Engineer: The target is an archaeal protein tyrosine phosphatase, or possibly one domain of it, and the binder is a nanobody.

Target sequence: MVLSEERMIRFSRYGMVPYNWIVEGELLASVYPVEVEYLLHLRDEEGIGSAVNLSEYPWPVEWTRITGIECVHFPVPDMGVPTSDDASRIIDFIISSSRPVMVHCAAGIGRTGTIAALYLVEKGMGAGDAIATVRRRRPGSIQTREQEKLVFRWDEMRRK

Starting nanobody: DVQLVESGGGVVQPGGSLRLSCVASGYTGTFLLMGWYRQAPGKEREKVAHILLGVGPYYADSAKGRFTISRDESKNTVYLQMNSLRPEDTAAYYCRAFDVLANRYYWGQGTLVTVSS

Backbone model:
């Protein structure tokens, strides 16, 4: 059951699909944007200016041309975690963006939720609270122990 | 309740073929992702292949060239055609699907594949 207040967009193949702000106006979590109309909606209605693609599937080259949304592609193994270097580059990209950033993988919950939690930790939240916040904003986020452990390691490194 | 039921496992000689099926029921949305994972005794569960609806298949390195994933969207069924099977393909094979409206993954119970000489 989808609530009328949730942010939703219609895909021609899927019907209504939810997306969620992890940090309102800063970081939005989503499924892989299968149709360019999804990206146009996010740009026009939510102000998205750039994207982090964590999935195995690069964006079609024309999506940036059509939408003006800059995409950086950091493929992360499904159910896995990014390298420490990639995580740092991803977080730096999000922090340095002047417009809101969308983050997605394929389903937008495991790998996506992990990056979202790292961002919250970078903003000063403790790892446990970051994980809880991401899961509250986008249910089902952060699917594996390895993903949870990265969030805790990130918090430890930040504190030093 | 969403249920994923795998079938088509069995015992086969090296070089043989099997076709796995996974039928989904009890859902109210559409599955954005459907795919296959496997777990051999004493090993971690690993991805074999998946299909992202509207985009296409993805294969793990161990599956490329030997396995083909396909989907019947009208029946919410996913198939894994496994050719040129090897003893190291012996594992329990699990179906996984992502229901985009429920925003969650579901797992099947698994089907056993044994490749033995």
């Amino acid at each position: 059951m989808v609530l009328s207040e949730e942010r939703m967009i219609r895909f021609s193949r899927y019907g209504m699909v939810p997306y969620n702000w992890i940090v309102e106006g800063e970081l939005l979590a989503s499924v892989y944007p299968v149709e360019v109309e999804y990206l146009l909606h996010l740009r026009d209605e939510e102000g998205i200016g750039s994207a982090v693609n964590l999935s195995e599937y690069p964006w079609p080259v024309e999506w940036t041309r059509i939408t003006g949304i800059e995409c950086v592609h950091f493929p992360v193994p499904d159910m896995g975690v990014p390298t420490s270097d990639d995580a740092s580059r991803i977080i730096d990209f999000i922090i340095s963006s002047s417009r809101p950033v969308m983050v997605h993988c394929a389903a937008g919950i495991g790998r996506t939720g992990t990056i979202a939690a790292l961002y919250l930790v970078e903003k000063g939240m403790g790892a446990g609270d970051a994980i809880a916040t991401v899961r509250r904003r986008r249910p089902g986020s952060i699917q594996t122990r390895e993903q949870e452990k990265l969030v805790f390691r990130w918090d430890e490194m930040r504190r030093k | 309740d969403v249920q994923l039921v795998e079938s088509g496992g069995g015992v086969v000689q090296p070089g043989g073929s099997l076709r796995l099926s996974c039928v989904a029921s009890g859902y109210t949305g559409t599955f954005l992702l459907m795919g296959w994972y496997r777990q051999a005794p004493g090993k971690e569960r690993e991805k074999v292949a998946h299909i992202l609806l509207g985009v296409g298949p993805y294969y793990a390195d161990s599956a490329k060239g030997r396995f083909t994933i396909s989907r019947d969207e009208s029946k919410n069924t996913v198939y894994l055609q496994m050719n040129s099977l090897r003893p190291e393909d012996t594992a329990a094979y699990y179906c996984r699907a992502f229901d985009v409206l429920a925003n969650r993954y579901y797992w099947g119970q698994g089907t056993l594949v044994t490749v033995s000489s």

Where is the site?

Analyst: It spans strands and loops, with a hydrophobic patch around target Tyr14, Val31 and Tyr32, the acidic Glu56 and Asp78, and a loop carrying Ala107 and Ile109. Numbering runs sequentially along each chain, without an antibody scheme. Every structure and binding outcome here is a computer prediction, with no measurement behind it.

Engineer: Taking the starting nanobody as the baseline, what does tyrosine 105 to arginine do in CDR3?

Analyst: The predicted effect is strongly negative. The tyrosine rests against target Ala107, Ile109 and Gln143, whereas the variant has no reliable placement. A flexible, charged chain is probably a poor substitute for a ring on this largely nonpolar surface.

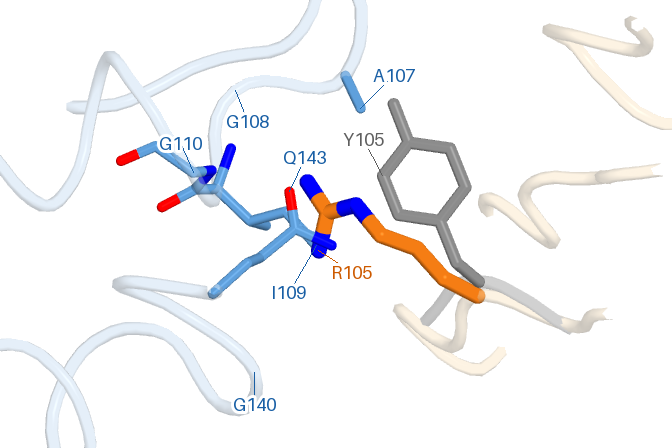
Tyrosine 105 to arginine near target Ala107, Ile109 and Gln143, with the old side chain gray, the new one orange and target residues blue. Only one of the repeated predictions is pictured each time, with dashes for its possible hydrogen bonds; the text goes by what most predictions agree on, which may be fewer bonds.

Engineer: And phenylalanine 98 to tryptophan, in the same loop?

Analyst: That has a large negative effect in the prediction. Phe98 also contacts target Ala107 and Ile109, and with tryptophan the model cannot settle on a complex. Both are aromatic, so the larger ring may simply lack room.

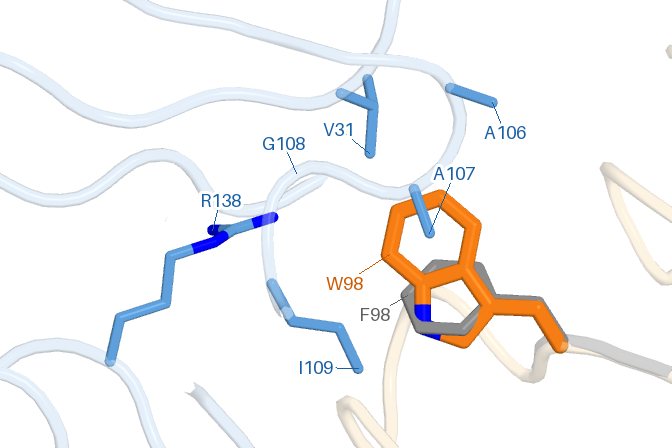
Phenylalanine 98 to tryptophan beside target Ala107 and Ile109.

Engineer: What about leucine 52 to phenylalanine with glycine 56 to proline, in CDR2?

Analyst: Together, their predicted effect is sharply negative. Leu52 lies against target Tyr32 and Tyr57, and the Gly56 backbone hydrogen-bonds to Tyr57. The variant's position is uncertain. The ring could crowd those tyrosines, or proline could distort the backbone; the pair doesn't tell us which.

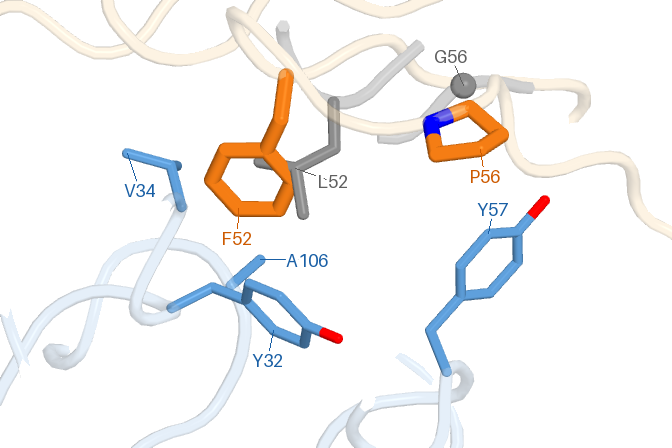
Leucine 52 to phenylalanine and glycine 56 to proline near target Tyr32 and Tyr57.

Engineer: Suppose we pair histidine 50 to arginine in CDR2 with leucine 101 to tyrosine in CDR3.

Analyst: The prediction is heavily negative. His50 both hydrogen-bonds to target Tyr57 and presses against it, while Leu101 only grazes target Met8 and Met16. No dependable complex emerges. Histidine has more to lose, but this variant can't separate the edits.

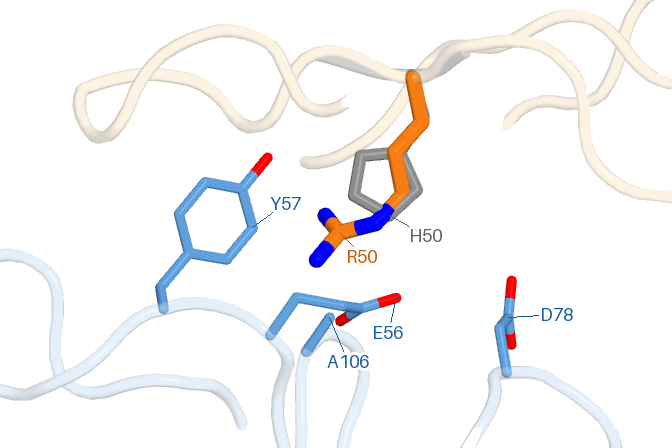
Histidine 50 to arginine near target Glu56, Tyr57 and Asp78.

Engineer: How does threonine 30 to isoleucine in CDR1 fare with glycine 54 to proline in CDR2?

Analyst: The predicted effect is negative, and the nanobody sits differently. Residue 30 moves from target Tyr14 to Met16. Residue 54, which skimmed target Arg13, Tyr14 and Val34, now meets Pro18, Tyr19, Tyr38 and His41. These contacts belong to a less favored arrangement, which either edit might cause.

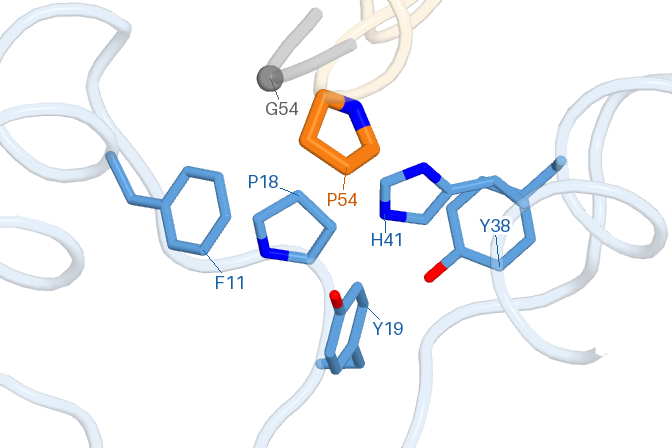
Glycine 54 to proline near target Pro18, Tyr19, Tyr38 and His41.

Engineer: What happens with glycine 54 to asparagine alone?

Analyst: Its predicted effect is very negative. Asparagine gains a hydrogen bond to target Tyr14, but binder Gly56 loses its bond to Tyr57, and binder Leu33 leaves target Ala106 and Ala107. The loop may need glycine's small size or backbone freedom more than an extra bond.

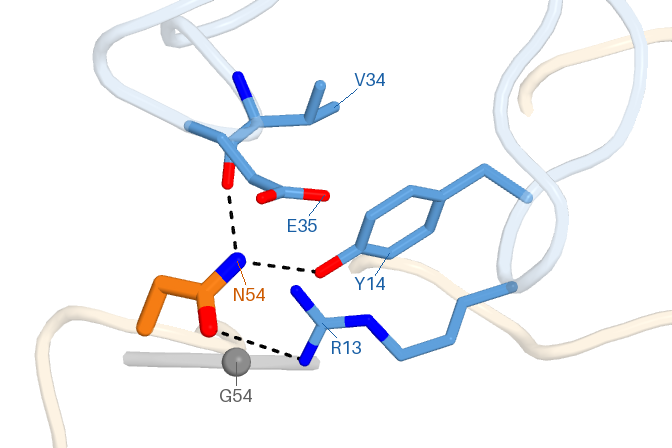
Glycine 54 to asparagine beside target Arg13, Tyr14 and Val34.

Engineer: Take leucine 32 to tyrosine in CDR1, plus histidine 50 to leucine.

Analyst: The effect on predicted binding is strongly negative. Leu32 touches target Tyr14 and Val31 in the baseline, but the variant can't be placed with confidence. Leucine at 50 cannot make histidine's hydrogen bond to target Tyr57, and tyrosine brings a hydroxyl to a hydrophobic patch. Either could matter.

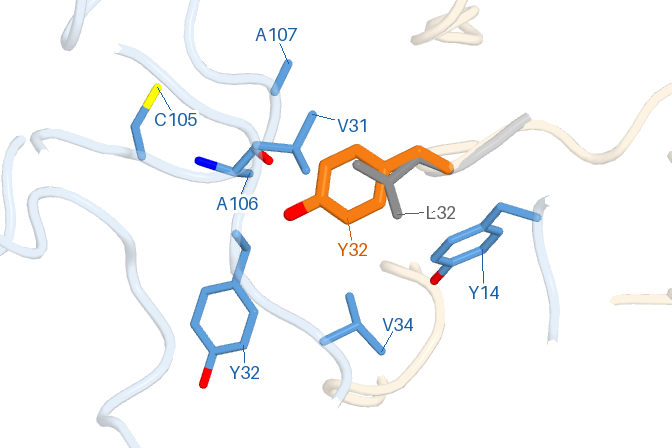
Leucine 32 to tyrosine near target Tyr14, Val31 and Val34.

Engineer: And leucine 33 to alanine in CDR1, with valine 55 to leucine in CDR2?

Analyst: Here the predicted effect is negative by a wide margin. Leu33 covers target Ala106 and Ala107, and Val55 nestles among target Tyr32, Val34 and Tyr57. The variant's geometry is unresolved. Shrinking one side chain may leave a gap, or enlarging the other may crowd its neighbors.

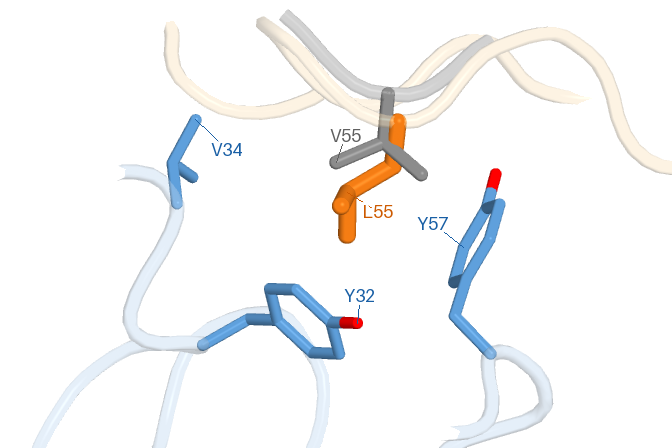
Valine 55 to leucine among target Tyr32, Val34 and Tyr57.

Engineer: What comes of leucine 32 to phenylalanine with asparagine 103 to glycine in CDR3?

Analyst: A large negative effect is predicted, with no trustworthy complex. Phenylalanine keeps the nonpolar character of position 32, beside target Tyr14 and Val31. Glycine removes the amide of Asn103, which hydrogen-bonds to target Arg138 and the Pro139 backbone. The pairing leaves the cause open.

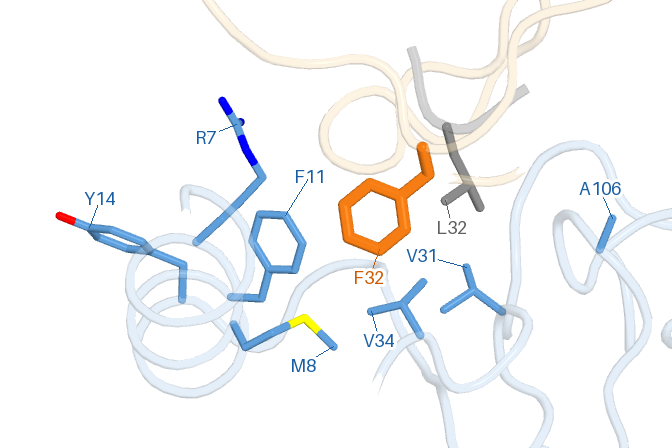
Leucine 32 to phenylalanine near target Phe11, Tyr14 and Val31.

Engineer: What does histidine 50 to arginine do by itself?

Analyst: The predicted effect is severely negative. A well-defined complex disappears even without the edit at 101. Target Glu56 and Asp78 are nearby, but a positive charge apparently can't replace the compact ring's fit and hydrogen bond with Tyr57.

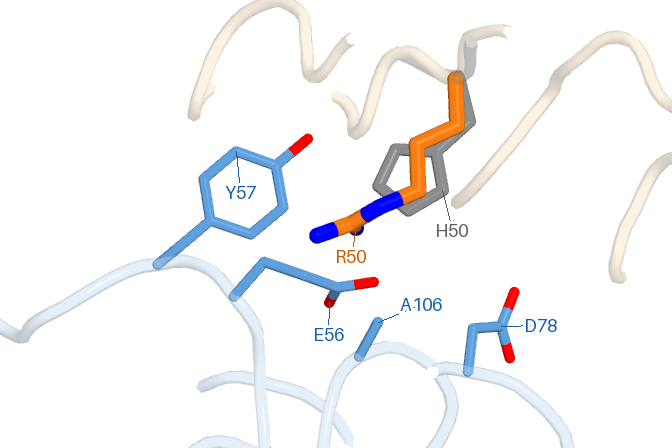
Histidine 50 to arginine beside target Tyr57, Glu56 and Asp78.

Engineer: How about leucine 101 to methionine?

Analyst: The prediction is essentially neutral, so the baseline stays. Leucine brushes target Met8 and Met16, and methionine brushes only Met16. Exchanging similar side chains at the interface's edge seems to matter little.

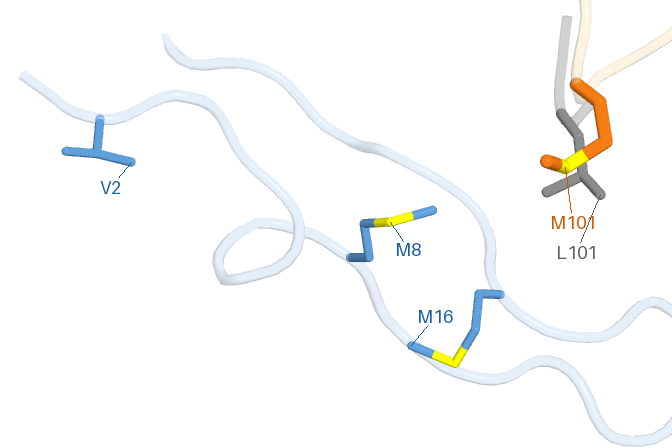
Leucine 101 to methionine near target Met8 and Met16.

Engineer: And leucine 32 to phenylalanine on its own?

Analyst: The predicted effect is positive, and this becomes the baseline. The ring keeps target Tyr14 and Val31 and also reaches Phe11 and Val34, plausibly filling the hydrophobic patch better. Binder Asn103 gains packing against target Ile109 and Arg138 but loses its Pro139 bond. Binder Leu33 leaves Ala106 and Ala107, so those contacts look dispensable. The earlier pairing's trouble now points toward glycine at 103.

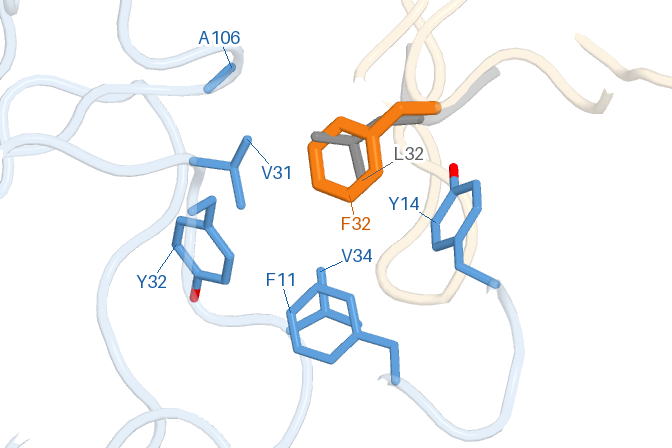
Leucine 32 to phenylalanine among target Phe11, Tyr14, Val31 and Val34.

Engineer: From there, what about leucine 101 to glutamine with asparagine 103 to phenylalanine?

Analyst: That comes out negative in the prediction. Glutamine turns a glancing contact into a hydrogen bond with the target Met16 backbone. Phenylalanine lies against target Pro18 and Arg138, giving up Ile109 and the hydrogen bond to Arg138. Losing that bond would fit the glycine variant too, though neither isolates position 103.

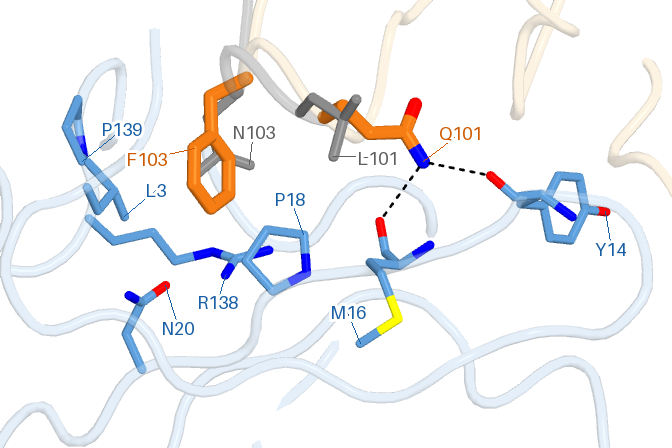
Leucine 101 to glutamine and asparagine 103 to phenylalanine near target Met16, Pro18 and Arg138.

Engineer: What does threonine 30 to isoleucine do alone?

Analyst: Its predicted effect is strongly negative. Threonine sits against target Tyr14, and with isoleucine the nanobody has no convincing position. The earlier variant with this edit left Tyr14, so a small polar residue may suit this spot better, although the contacts don't establish why.

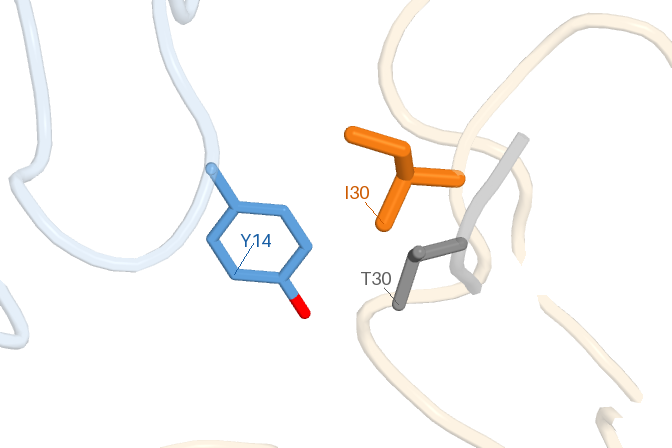
Threonine 30 to isoleucine beside target Tyr14.

Engineer: Consider leucine 53 to isoleucine in CDR2, with valine 100 to alanine in CDR3.

Analyst: For this pair the predicted effect is positive, and both edits enter the baseline. Residue 53 stays against target Tyr14. Alanine keeps valine's contact with target Val17 and adds packing and a backbone hydrogen bond to Tyr14, while binder Asn103 loses its packing against Arg138. A smaller side chain may let CDR3 approach more closely, but neither edit can be credited alone.

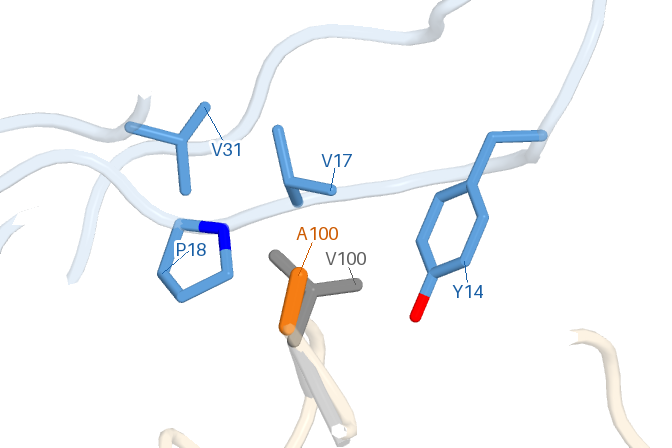
Valine 100 to alanine near target Tyr14 and Val17.

Engineer: What about glycine 54 to lysine with glycine 56 to serine?

Analyst: The pair has a steeply negative predicted effect. Gly54 only skims target Arg13 and Val34, and the Gly56 backbone bonds to Tyr57. The variant's placement is unreliable. Lysine might repel Arg13, but every variant replacing either glycine fares worse, which suggests a shared constraint on loop shape.

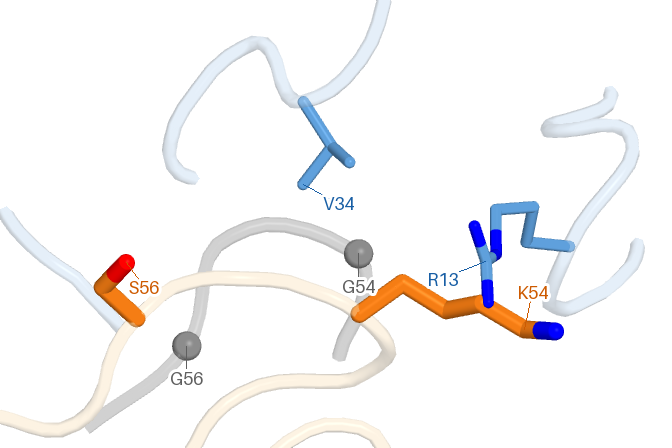
Glycine 54 to lysine and glycine 56 to serine near target Arg13 and Val34.

Engineer: And arginine 96 to isoleucine, in CDR3?

Analyst: The predicted effect is strongly negative. Arg96 forms a salt bridge with target Asp78, and the variant yields no credible complex. Isoleucine cannot pair with that carboxylate, so the charge probably helps anchor the nanobody.

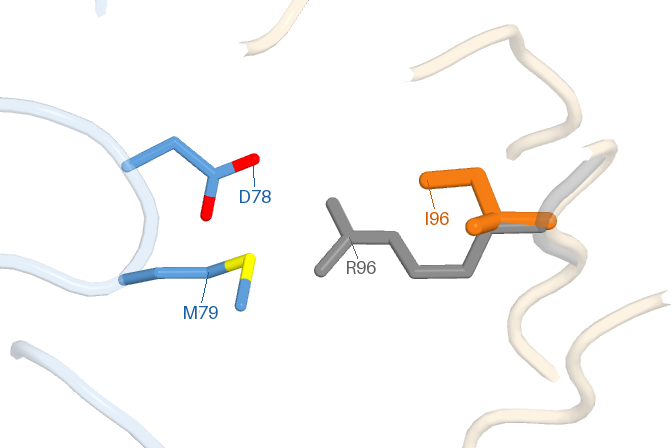
Arginine 96 to isoleucine near target Asp78 and Met79.

Engineer: Which design is best overall?

Analyst: The one carrying leucine 32 to phenylalanine, leucine 53 to isoleucine and valine 100 to alanine. Its predicted binding is far better than the starting nanobody's, and its interface is confidently modelled.

Final nanobody: DVQLVESGGGVVQPGGSLRLSCVASGYTGTFFLMGWYRQAPGKEREKVAHILIGVGPYYADSAKGRFTISRDESKNTVYLQMNSLRPEDTAAYYCRAFDALANRYYWGQGTLVTVSS

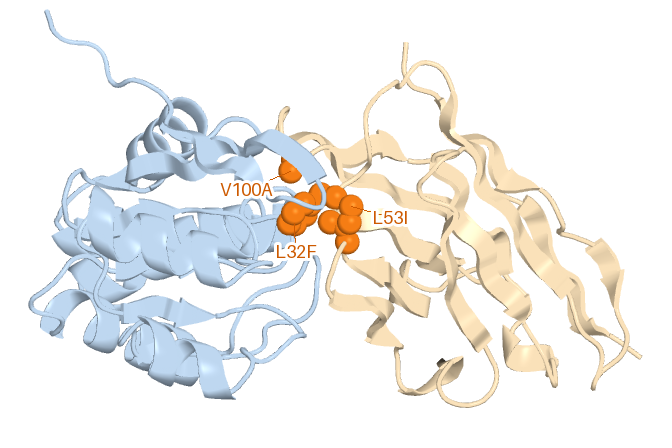
The whole final complex, with the target pale blue, the binder pale orange and side chains that differ from the start as orange spheres.

Engineer: So what does this target want from a binder?

Analyst: The predictions favor a close fit around target Tyr14: phenylalanine at binder position 32, threonine at 30, and Ile53 together with Ala100. Around target Tyr32 and Tyr57, they favor keeping binder His50, Leu52 and Val55, with glycines at 54 and 56, though several of these are changed only in pairs. Binder Phe98 and Tyr105 supply rings for target Ala107 and Ile109.

Among polar contacts, they favor binder Arg96 opposite target Asp78, and probably Asn103 opposite Arg138. Framework Tyr37, Lys47 and Trp107 also engage target Asp78 or Met79, but no variant tests them. Binder position 101 accepts leucine or methionine.

The predictions weigh against arginine at binder 50 or 105, tryptophan at 98, isoleucine at 30 or 96, and replacing the CDR2 glycines. A new hydrogen bond brings no predicted gain here when established ones are lost along with it.